# Reading the interface between a minibinder and a Flavobacterium peptidase

An isoleucine on an exposed strand sits at the centre of this site, offering its backbone for strand pairing and its side chain for packing. It belongs to the target, a prolyl oligopeptidase family serine peptidase from Flavobacterium.

Target sequence: LALQCKQDENWDIESIYQLIQKVQKENKIDSERIYVTGLSSGGWASWNLAFAHPDLFAANVPVAGFVDLIQLEHACEIANIPTRIFHGLLDDVVNVDYAITIYKELKKCNAKDVKLTIFDDANHDSWTRVYDNQAIYDWMFQQKKTNTNK

Starting binder, 73 residues: EEEVVRDFRRLLGEAADRNLRVLRRLFSDEEIVRRWEAGRGVESIPDNEVTFELEGPDAVMLISKEKIVIVRR

Predicted structure:
């Protein structure tokens, strides 16, 4: 499933969630291996989908993204989601400080599987090298939600 | 602290100051020094221990809870 937001418009997170649920109902989907990723404003959407539905995703891969200040207070709610954060150090569209700040909040919450990778020679286009690297796909597809029951 | 800066410049060249500024956003100077010293002589950090990376064209800085190691390509 690949979505694109119009310029000047924000993502409607709940509409995306409803679409995900529809796809799950209409197809044989392994509910334990749903992954979310996005770039730039899609990176923002990737974070916000995880915050809105913290039990839905087995992995989160936000690239060149950001979170809203109010979401930072809720970092512990998504700390159990395996997460790989990517950002360019020279990004002048979405400052790398956004990635650093959410990474720090997640580590304060004892997140066990969160890693931040900063490319010291990349501008806003940090996602091309991320998505061209087989390693992120290999890592992401190994993730499966914890089946921990009482 | 000055020794750490000198080592970074030796290993990372032009990127050293940028990398150090990022590290200072995440760690205190004392933590940077301590982890750098703990990683001295170490060739790499197991991937499952790495929590943070700074990736450049010629080298990658790997950071775990205990160590900072620079691996050249």
């Amino acid at each position: 499933l690949a979505l694109q937001c119009k310029q000047d418009e924000n993502w409607d997170i709940e509409s995306i969630y409803q679409l995900i649920q529809k796809v799950q109902k209409e197809n044989k989907i392994d509910s334990e291996r749903i992954y979310v990723t996005g770039l730039s404003s899609g990176g923002w959407a990737s974070w916000n989908l995880a915050f809105a539905h913290p039990d839905l995703f087995a992995a989160n891969v936000p690239v060149a993204g950001f979170v809203d200040l109010i979401q930072l207070e809720h970092a512990c709610e998504i700390a159990n989601i395996p997460t790989r954060i990517f950002h360019g150090l020279l990004d002048d569209v979405v400052n790398v400080d956004y990635a650093i700040t959410i990474y720090k909040e997640l580590k304060k919450c004892n997140a066990k599987d969160v890693k931040l990778t900063i490319f010291d020679d990349a501008n806003h286009d940090s996602w091309t090298r991320v998505y061209d690297n087989q390693a992120i796909y290999d890592w992401m597809f190994q993730q499966k939600k914890t089946n921990t029951n009482k | 602290e000055e020794e750490v800066v000198r080592d970074f410049r030796r290993l990372l060249g032009e990127a050293a100051d940028r990398n150090l500024r990022v590290l200072r956003r995440l760690f205190s100077d004392e933590e940077i020094v301590r982890r750098w010293e703990a990683g001295r002589g170490v060739e790499s950090i197991p991937d499952n221990e790495v929590t943070f990376e700074l990736e450049g064209p010629d080298a990658v800085m790997l950071i775990s809870k205990e160590k900072i190691v620079i691996v050249r390509r």

All structures and outcomes here come from computation, not from measurement.

The binder's first strand pairs with target residues Leu116 to Asp120, while its second helix lies across the target's Leu89, Ile100 and Tyr103. Charged target residues, including Asp97, Lys107 and Lys115, border this patch. Each design is compared with its parent, the best design up to that point.

## Glu53→Ala

Binder Glu53, in the first strand, lies against target Lys115 and Thr117, forming a salt bridge and a hydrogen bond respectively. Alanine is predicted to leave an equally good binder, so the parent stays. The backbone bonds to target Leu116 and Ile118 survive, suggesting that they matter more than the salt bridge.

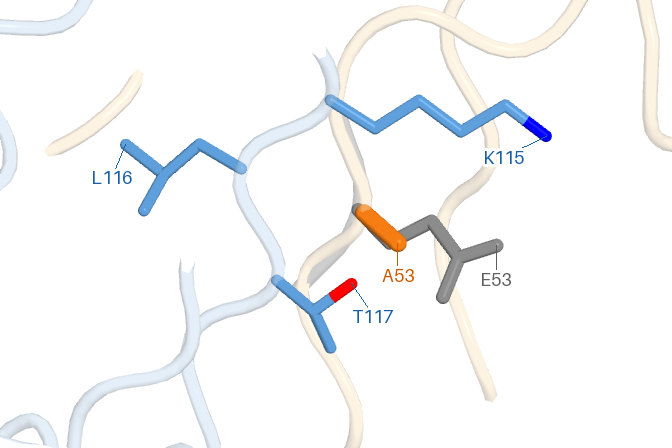
Glu53→Ala beside target Lys115, Leu116 and Thr117, with the old side chain gray, the new one orange and target residues blue. In every panel, a dashed line is a polar contact in that particular model; the text counts only contacts that most of the models share.

## Arg18→Pro

In the second helix, binder Arg18 rests on target Leu89 and hydrogen-bonds to the Asp120 backbone. Proline leaves the modelled hold looser than the parent's. No reliable pose emerges, but proline lacks an amide hydrogen and probably disturbs the helix as well as removing arginine's contacts.

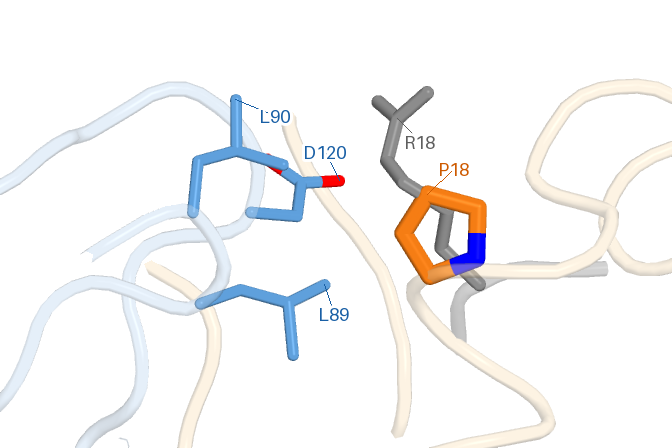
Arg18→Pro near target Leu89, Leu90 and Asp120.

## Phe52→Val

Binder Phe52, in the first strand, contacts target Leu116 and Ile118. The valine variant's affinity is estimated to be higher, and it becomes the parent. Val52 meets target Tyr103 instead, while binder Thr51 loses its backbone bond to that tyrosine. A compact, β-branched residue favors strand geometry and may fit this space more easily.

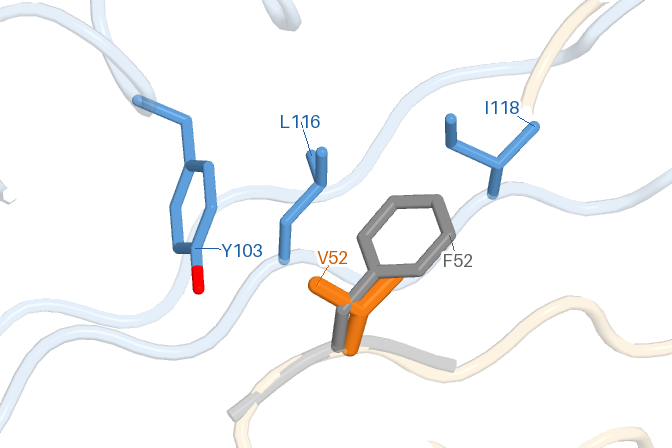
Phe52→Val among target Tyr103, Leu116 and Ile118.

## Glu55→Gln + Pro57→Thr

Binder Glu55 pairs with the backbone of target Ile118 and Asp120 and touches Thr117 and Phe119; binder Pro57, in the following loop, meets target Asp121. The mutations leave a much weaker predicted binder and are dropped. Without a dependable pose, contacts cannot explain the loss or assign it to either change.

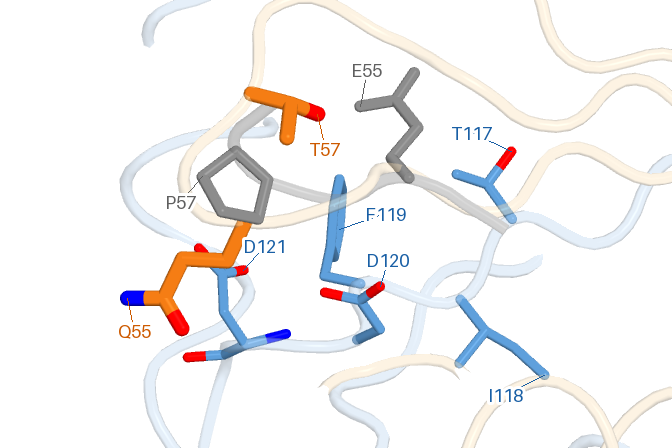
Glu55→Gln + Pro57→Thr laid onto the parent's pose, along target Thr117 to Asp121.

## Thr51→Asp + Leu54→Ile

In the binder's first strand, Thr51 hydrogen-bonds to target Tyr103 and the Leu116 backbone, while binder Leu54 leans on target Ile118. The pair tightens the computed hold and is carried forward. Asp51 keeps the backbone bond and trades the tyrosine contact for a salt bridge to target Lys107; Ile54 only grazes the target. The charge pair is a plausible cause, though isoleucine's preference for strands could contribute.

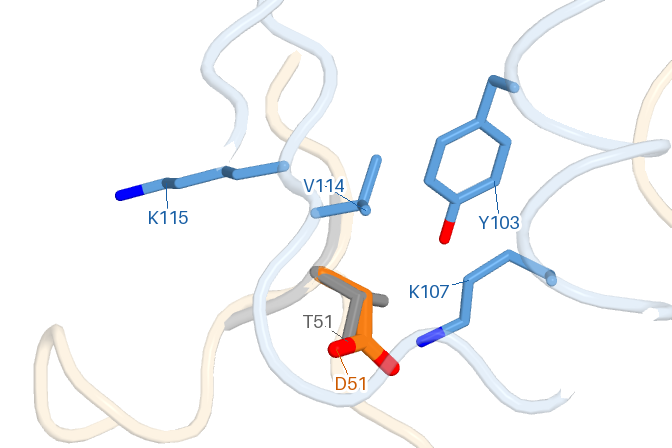
Thr51→Asp with target Tyr103, Lys107, Val114 and Lys115.

## Glu1→Met + Arg25→Lys

Binder Glu1 has no lasting target contact. Arg25, in the binder's second helix, salt-bridges to target Asp97, covers Ile100 and makes a backbone hydrogen bond to Lys104. Estimated affinity is far higher with these mutations, making this design the parent. Lys25 keeps the same contacts and Met1 gains none, so the contacts do not explain the gain, and neither mutation can take sole credit.

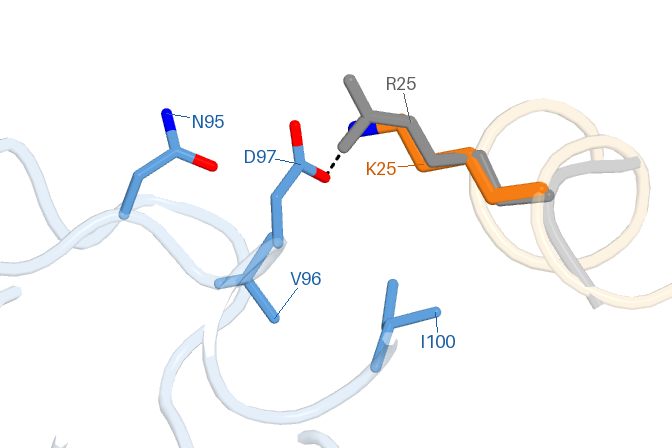
Arg25→Lys near target Asn95, Val96, Asp97 and Ile100.

## Val22→Met + Lys25→Tyr

On the same helix, binder Val22 touches target Leu89 and Ile118, and binder Lys25 pairs with target Asp97. The mutations are predicted to leave a much weaker binder. Met22 adds contact with target Ile100, while Tyr25 stays against Asp97 without a salt bridge. Lost charge pairing, crowding or both may outweigh the added packing.

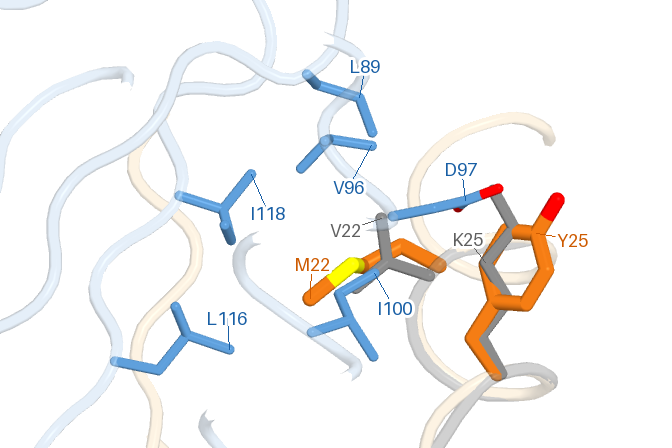
Val22→Met + Lys25→Tyr among target Leu89, Asp97, Ile100 and Ile118.

## Lys25→Val + Ile54→Leu

Binder Lys25 reaches target Asp97, Ile100 and Lys104, whereas binder Ile54 skims target Ile118 and Asp120. This pair leaves the modelled hold far looser. Val25 makes no steady contact, the pose shifts, and binder residues 22, 26 and 47 lose interactions. Valine is probably too short to replace lysine, although the return to Leu54 may share the blame.

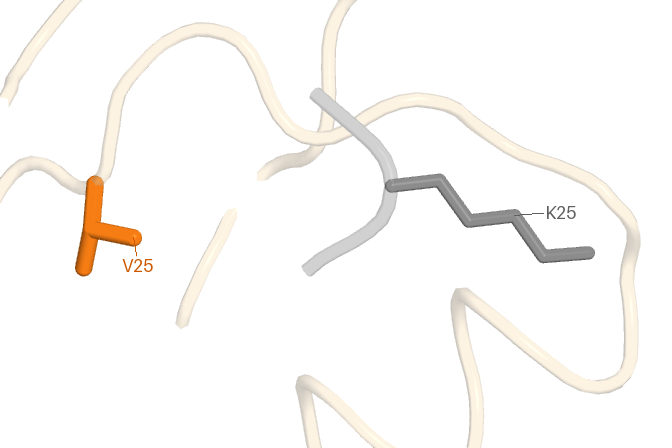
Lys25→Val, with the parent binder laid onto the new pose.

## Glu55→Lys

Binder Glu55 lies over target Phe119 and pairs with the Ile118 and Asp120 backbone. The lysine variant's estimated affinity is close to that of the parent, which is retained. Lys55 preserves these contacts and also touches target Thr117. Tolerance of reversed charge suggests that this position works mainly through its backbone.

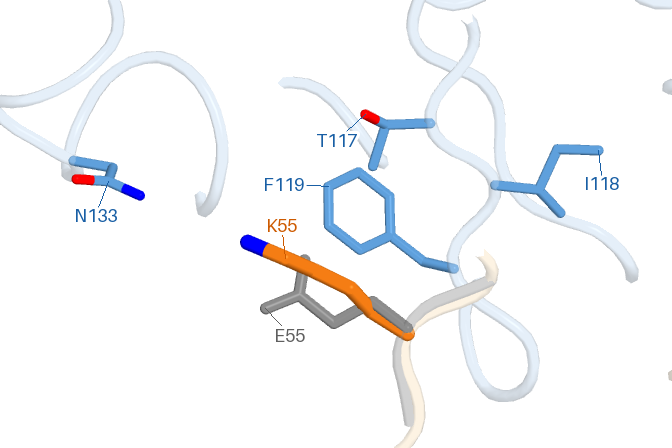
Glu55→Lys with target Thr117, Ile118, Phe119 and Asn133.

## Ala15→Tyr

Binder Ala15, in the second helix, just brushes target Asp120. Tyrosine leaves an equally good predicted binder and is not kept. Its ring reaches target Asp120 and Asp121, but binder Val22 loses contact with target Ile118. Covering this polar rim may simply be worth little.

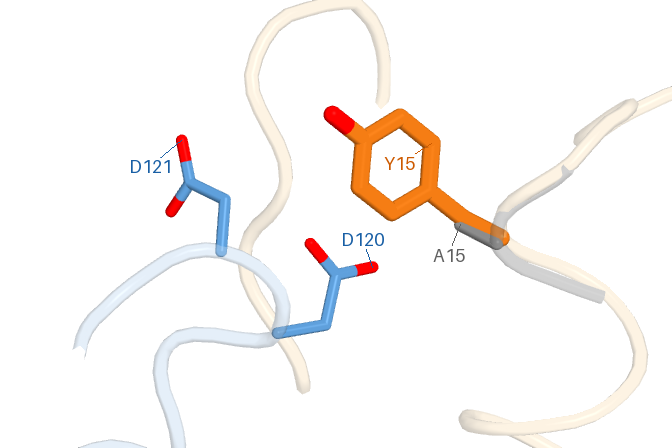
Ala15→Tyr beside target Asp120 and Asp121.

## Asp47→Glu + Ile63→Val

Asp47, in a binder loop, salt-bridges to target Lys115; Ile63, in the binder's second strand, has no steady target contact. The computed hold stays about as it was, and the parent stands. Glu47 scarcely reaches Lys115, suggesting that this salt bridge is dispensable.

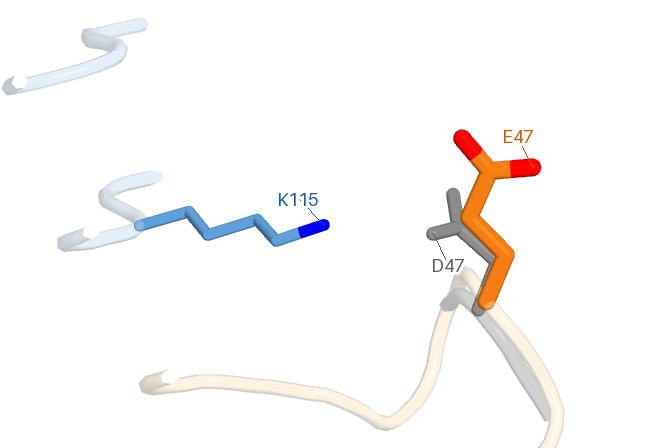
Asp47→Glu beside target Lys115.

## Asp51→Glu + Ile54→Pro

Binder Asp51 engages target Lys107 and the Leu116 backbone, while binder Ile54 lightly touches target Ile118 and Asp120. The variant's affinity is estimated to be far lower than the parent's. The pose shifts: Glu51 now pairs with target Ile118 as well as Leu116, and binder Glu49 takes over the bridge to Lys107. Proline suits strands poorly and may force this slip, but the longer acid could also contribute.

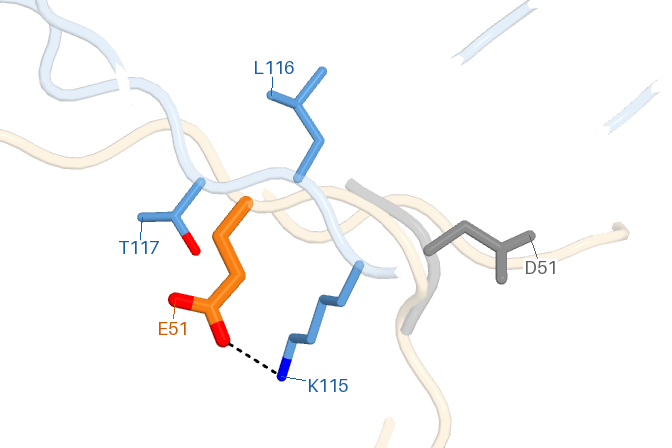
Asp51→Glu near target Lys115, Leu116 and Thr117, with the parent binder laid onto the new pose.

## Asp47→Arg + Pro57→Arg

These binder loop residues contact target Lys115 and Asp121 respectively. Two arginines leave a binder predicted to match the parent, which stays. Arg47 makes a backbone hydrogen bond to Lys115, whose salt bridges to the binder disappear, and Arg57 grazes target Asp120 and Asp121. Both loops appear able to absorb some change.

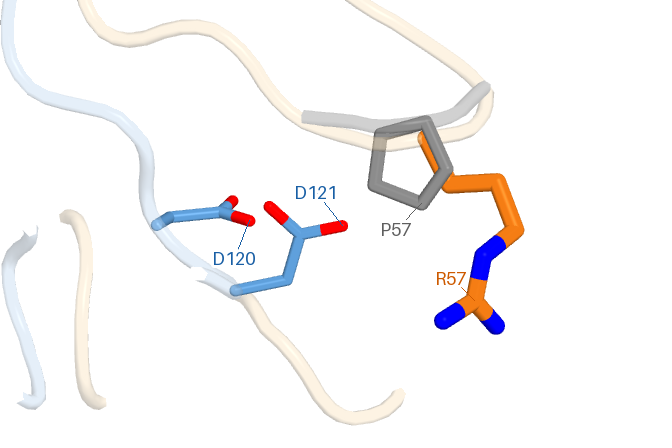
Pro57→Arg near target Asp120 and Asp121.

## Ile54→Val

Binder Ile54 makes only glancing contact with target Ile118 and Asp120. Valine leaves the modelled hold essentially unchanged and is not adopted. It settles against Ile118, while binder Leu26 loses contact with target Ile100. Isoleucine and valine are both β-branched and probably support the strand similarly.

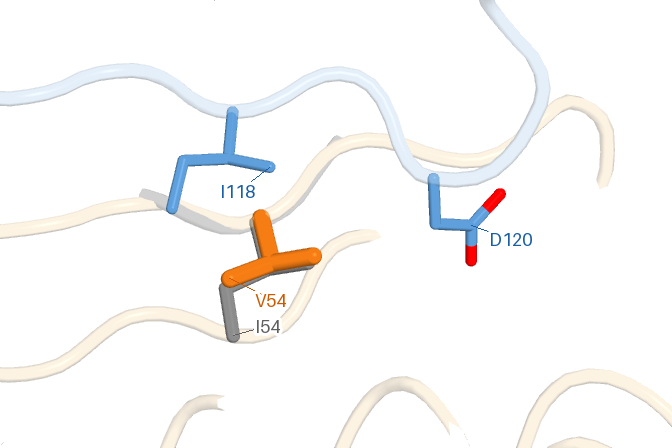
Ile54→Val beside target Ile118 and Asp120.

## Leu26→Glu + Glu55→Asn

Leu26, in the binder's second helix, nestles against target Ile100, Tyr103 and Lys104; binder Glu55 pairs with the target strand. Estimated affinity falls far below the parent's. Asn55 preserves its position's contacts, whereas Glu26 hardly touches the target. Putting a charge on a hydrophobic patch is the likelier cause, though neither mutation is tested alone.

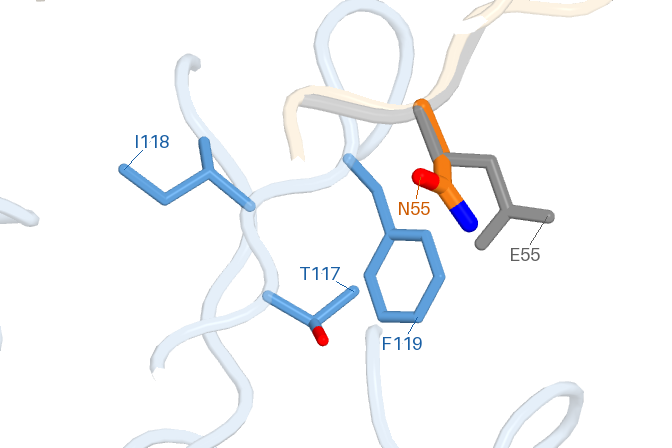
Glu55→Asn with target Thr117, Ile118 and Phe119.

## Val50→Met + Glu55→Val

Binder Val50, just before the first strand, rests on target Lys115, and binder Glu55 on target Phe119. The mutations leave an equally good predicted binder, so the parent remains. Met50 exchanges packing for a backbone hydrogen bond to Lys115. Val55 keeps both packing and strand pairing, again suggesting a permissive position.

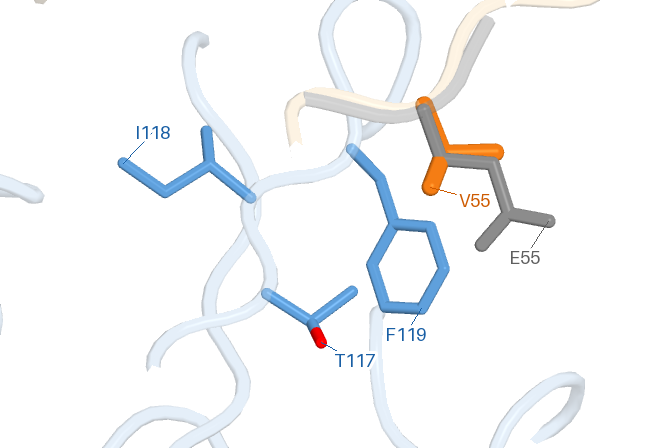
Glu55→Val with target Thr117, Ile118 and Phe119.

## Val22→Trp

Binder Val22 sits against target Leu89 and Ile118. Tryptophan leaves the computed hold far looser. Its ring keeps Leu89 and reaches target Val96, Asp97 and Ile100, but gives up Ile118. It is probably too bulky for the helix to seat well, despite touching more of the target.

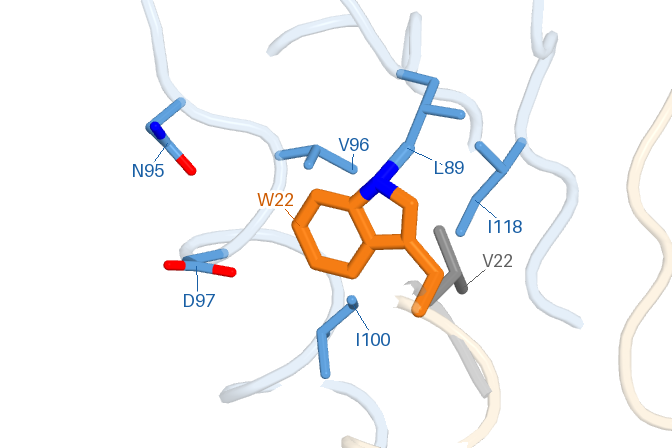
Val22→Trp among target Leu89, Val96, Asp97, Ile100 and Ile118.

## Glu1→Met + Arg25→Lys + Thr51→Asp + Phe52→Val + Leu54→Ile

The best design of the series carries these five mutations. Its interface is confidently modelled, and it is predicted to bind far better than the start.

Final sequence: MEEVVRDFRRLLGEAADRNLRVLRKLFSDEEIVRRWEAGRGVESIPDNEVDVEIEGPDAVMLISKEKIVIVRR

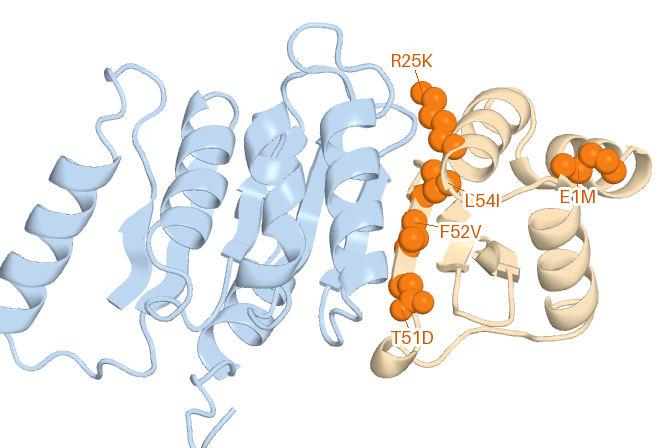
The final complex, with the target pale blue, the binder pale orange and side chains that differ from the start as orange spheres.

## What this target wants from a binder

The predictions favor a strand whose residues 51, 53 and 55 pair with the backbone of target Leu116, Ile118 and Asp120. Valine is preferred to phenylalanine at binder position 52. Aspartate at 51, facing target Lys107, does well together with isoleucine or valine at binder position 54.

On the binder helix, the favored arrangement has Arg18 and Asn19 bonding to target Asp120, a small hydrophobic residue at 22 against target Leu89 and Ile118, lysine at 25 reaching target Asp97, and leucine at 26 over target Ile100 and Tyr103.

Binder positions 15, 47, 50, 53 and 55 accept other side chains without predicted gain, and salt bridges to target Lys115 appear optional. The predictions argue against proline at binder position 18 and bulk at 22. Less certainly, because these changes come in pairs, they also disfavor an uncharged residue at 25, an acid at 26, proline at 54, and Gln55 combined with Thr57.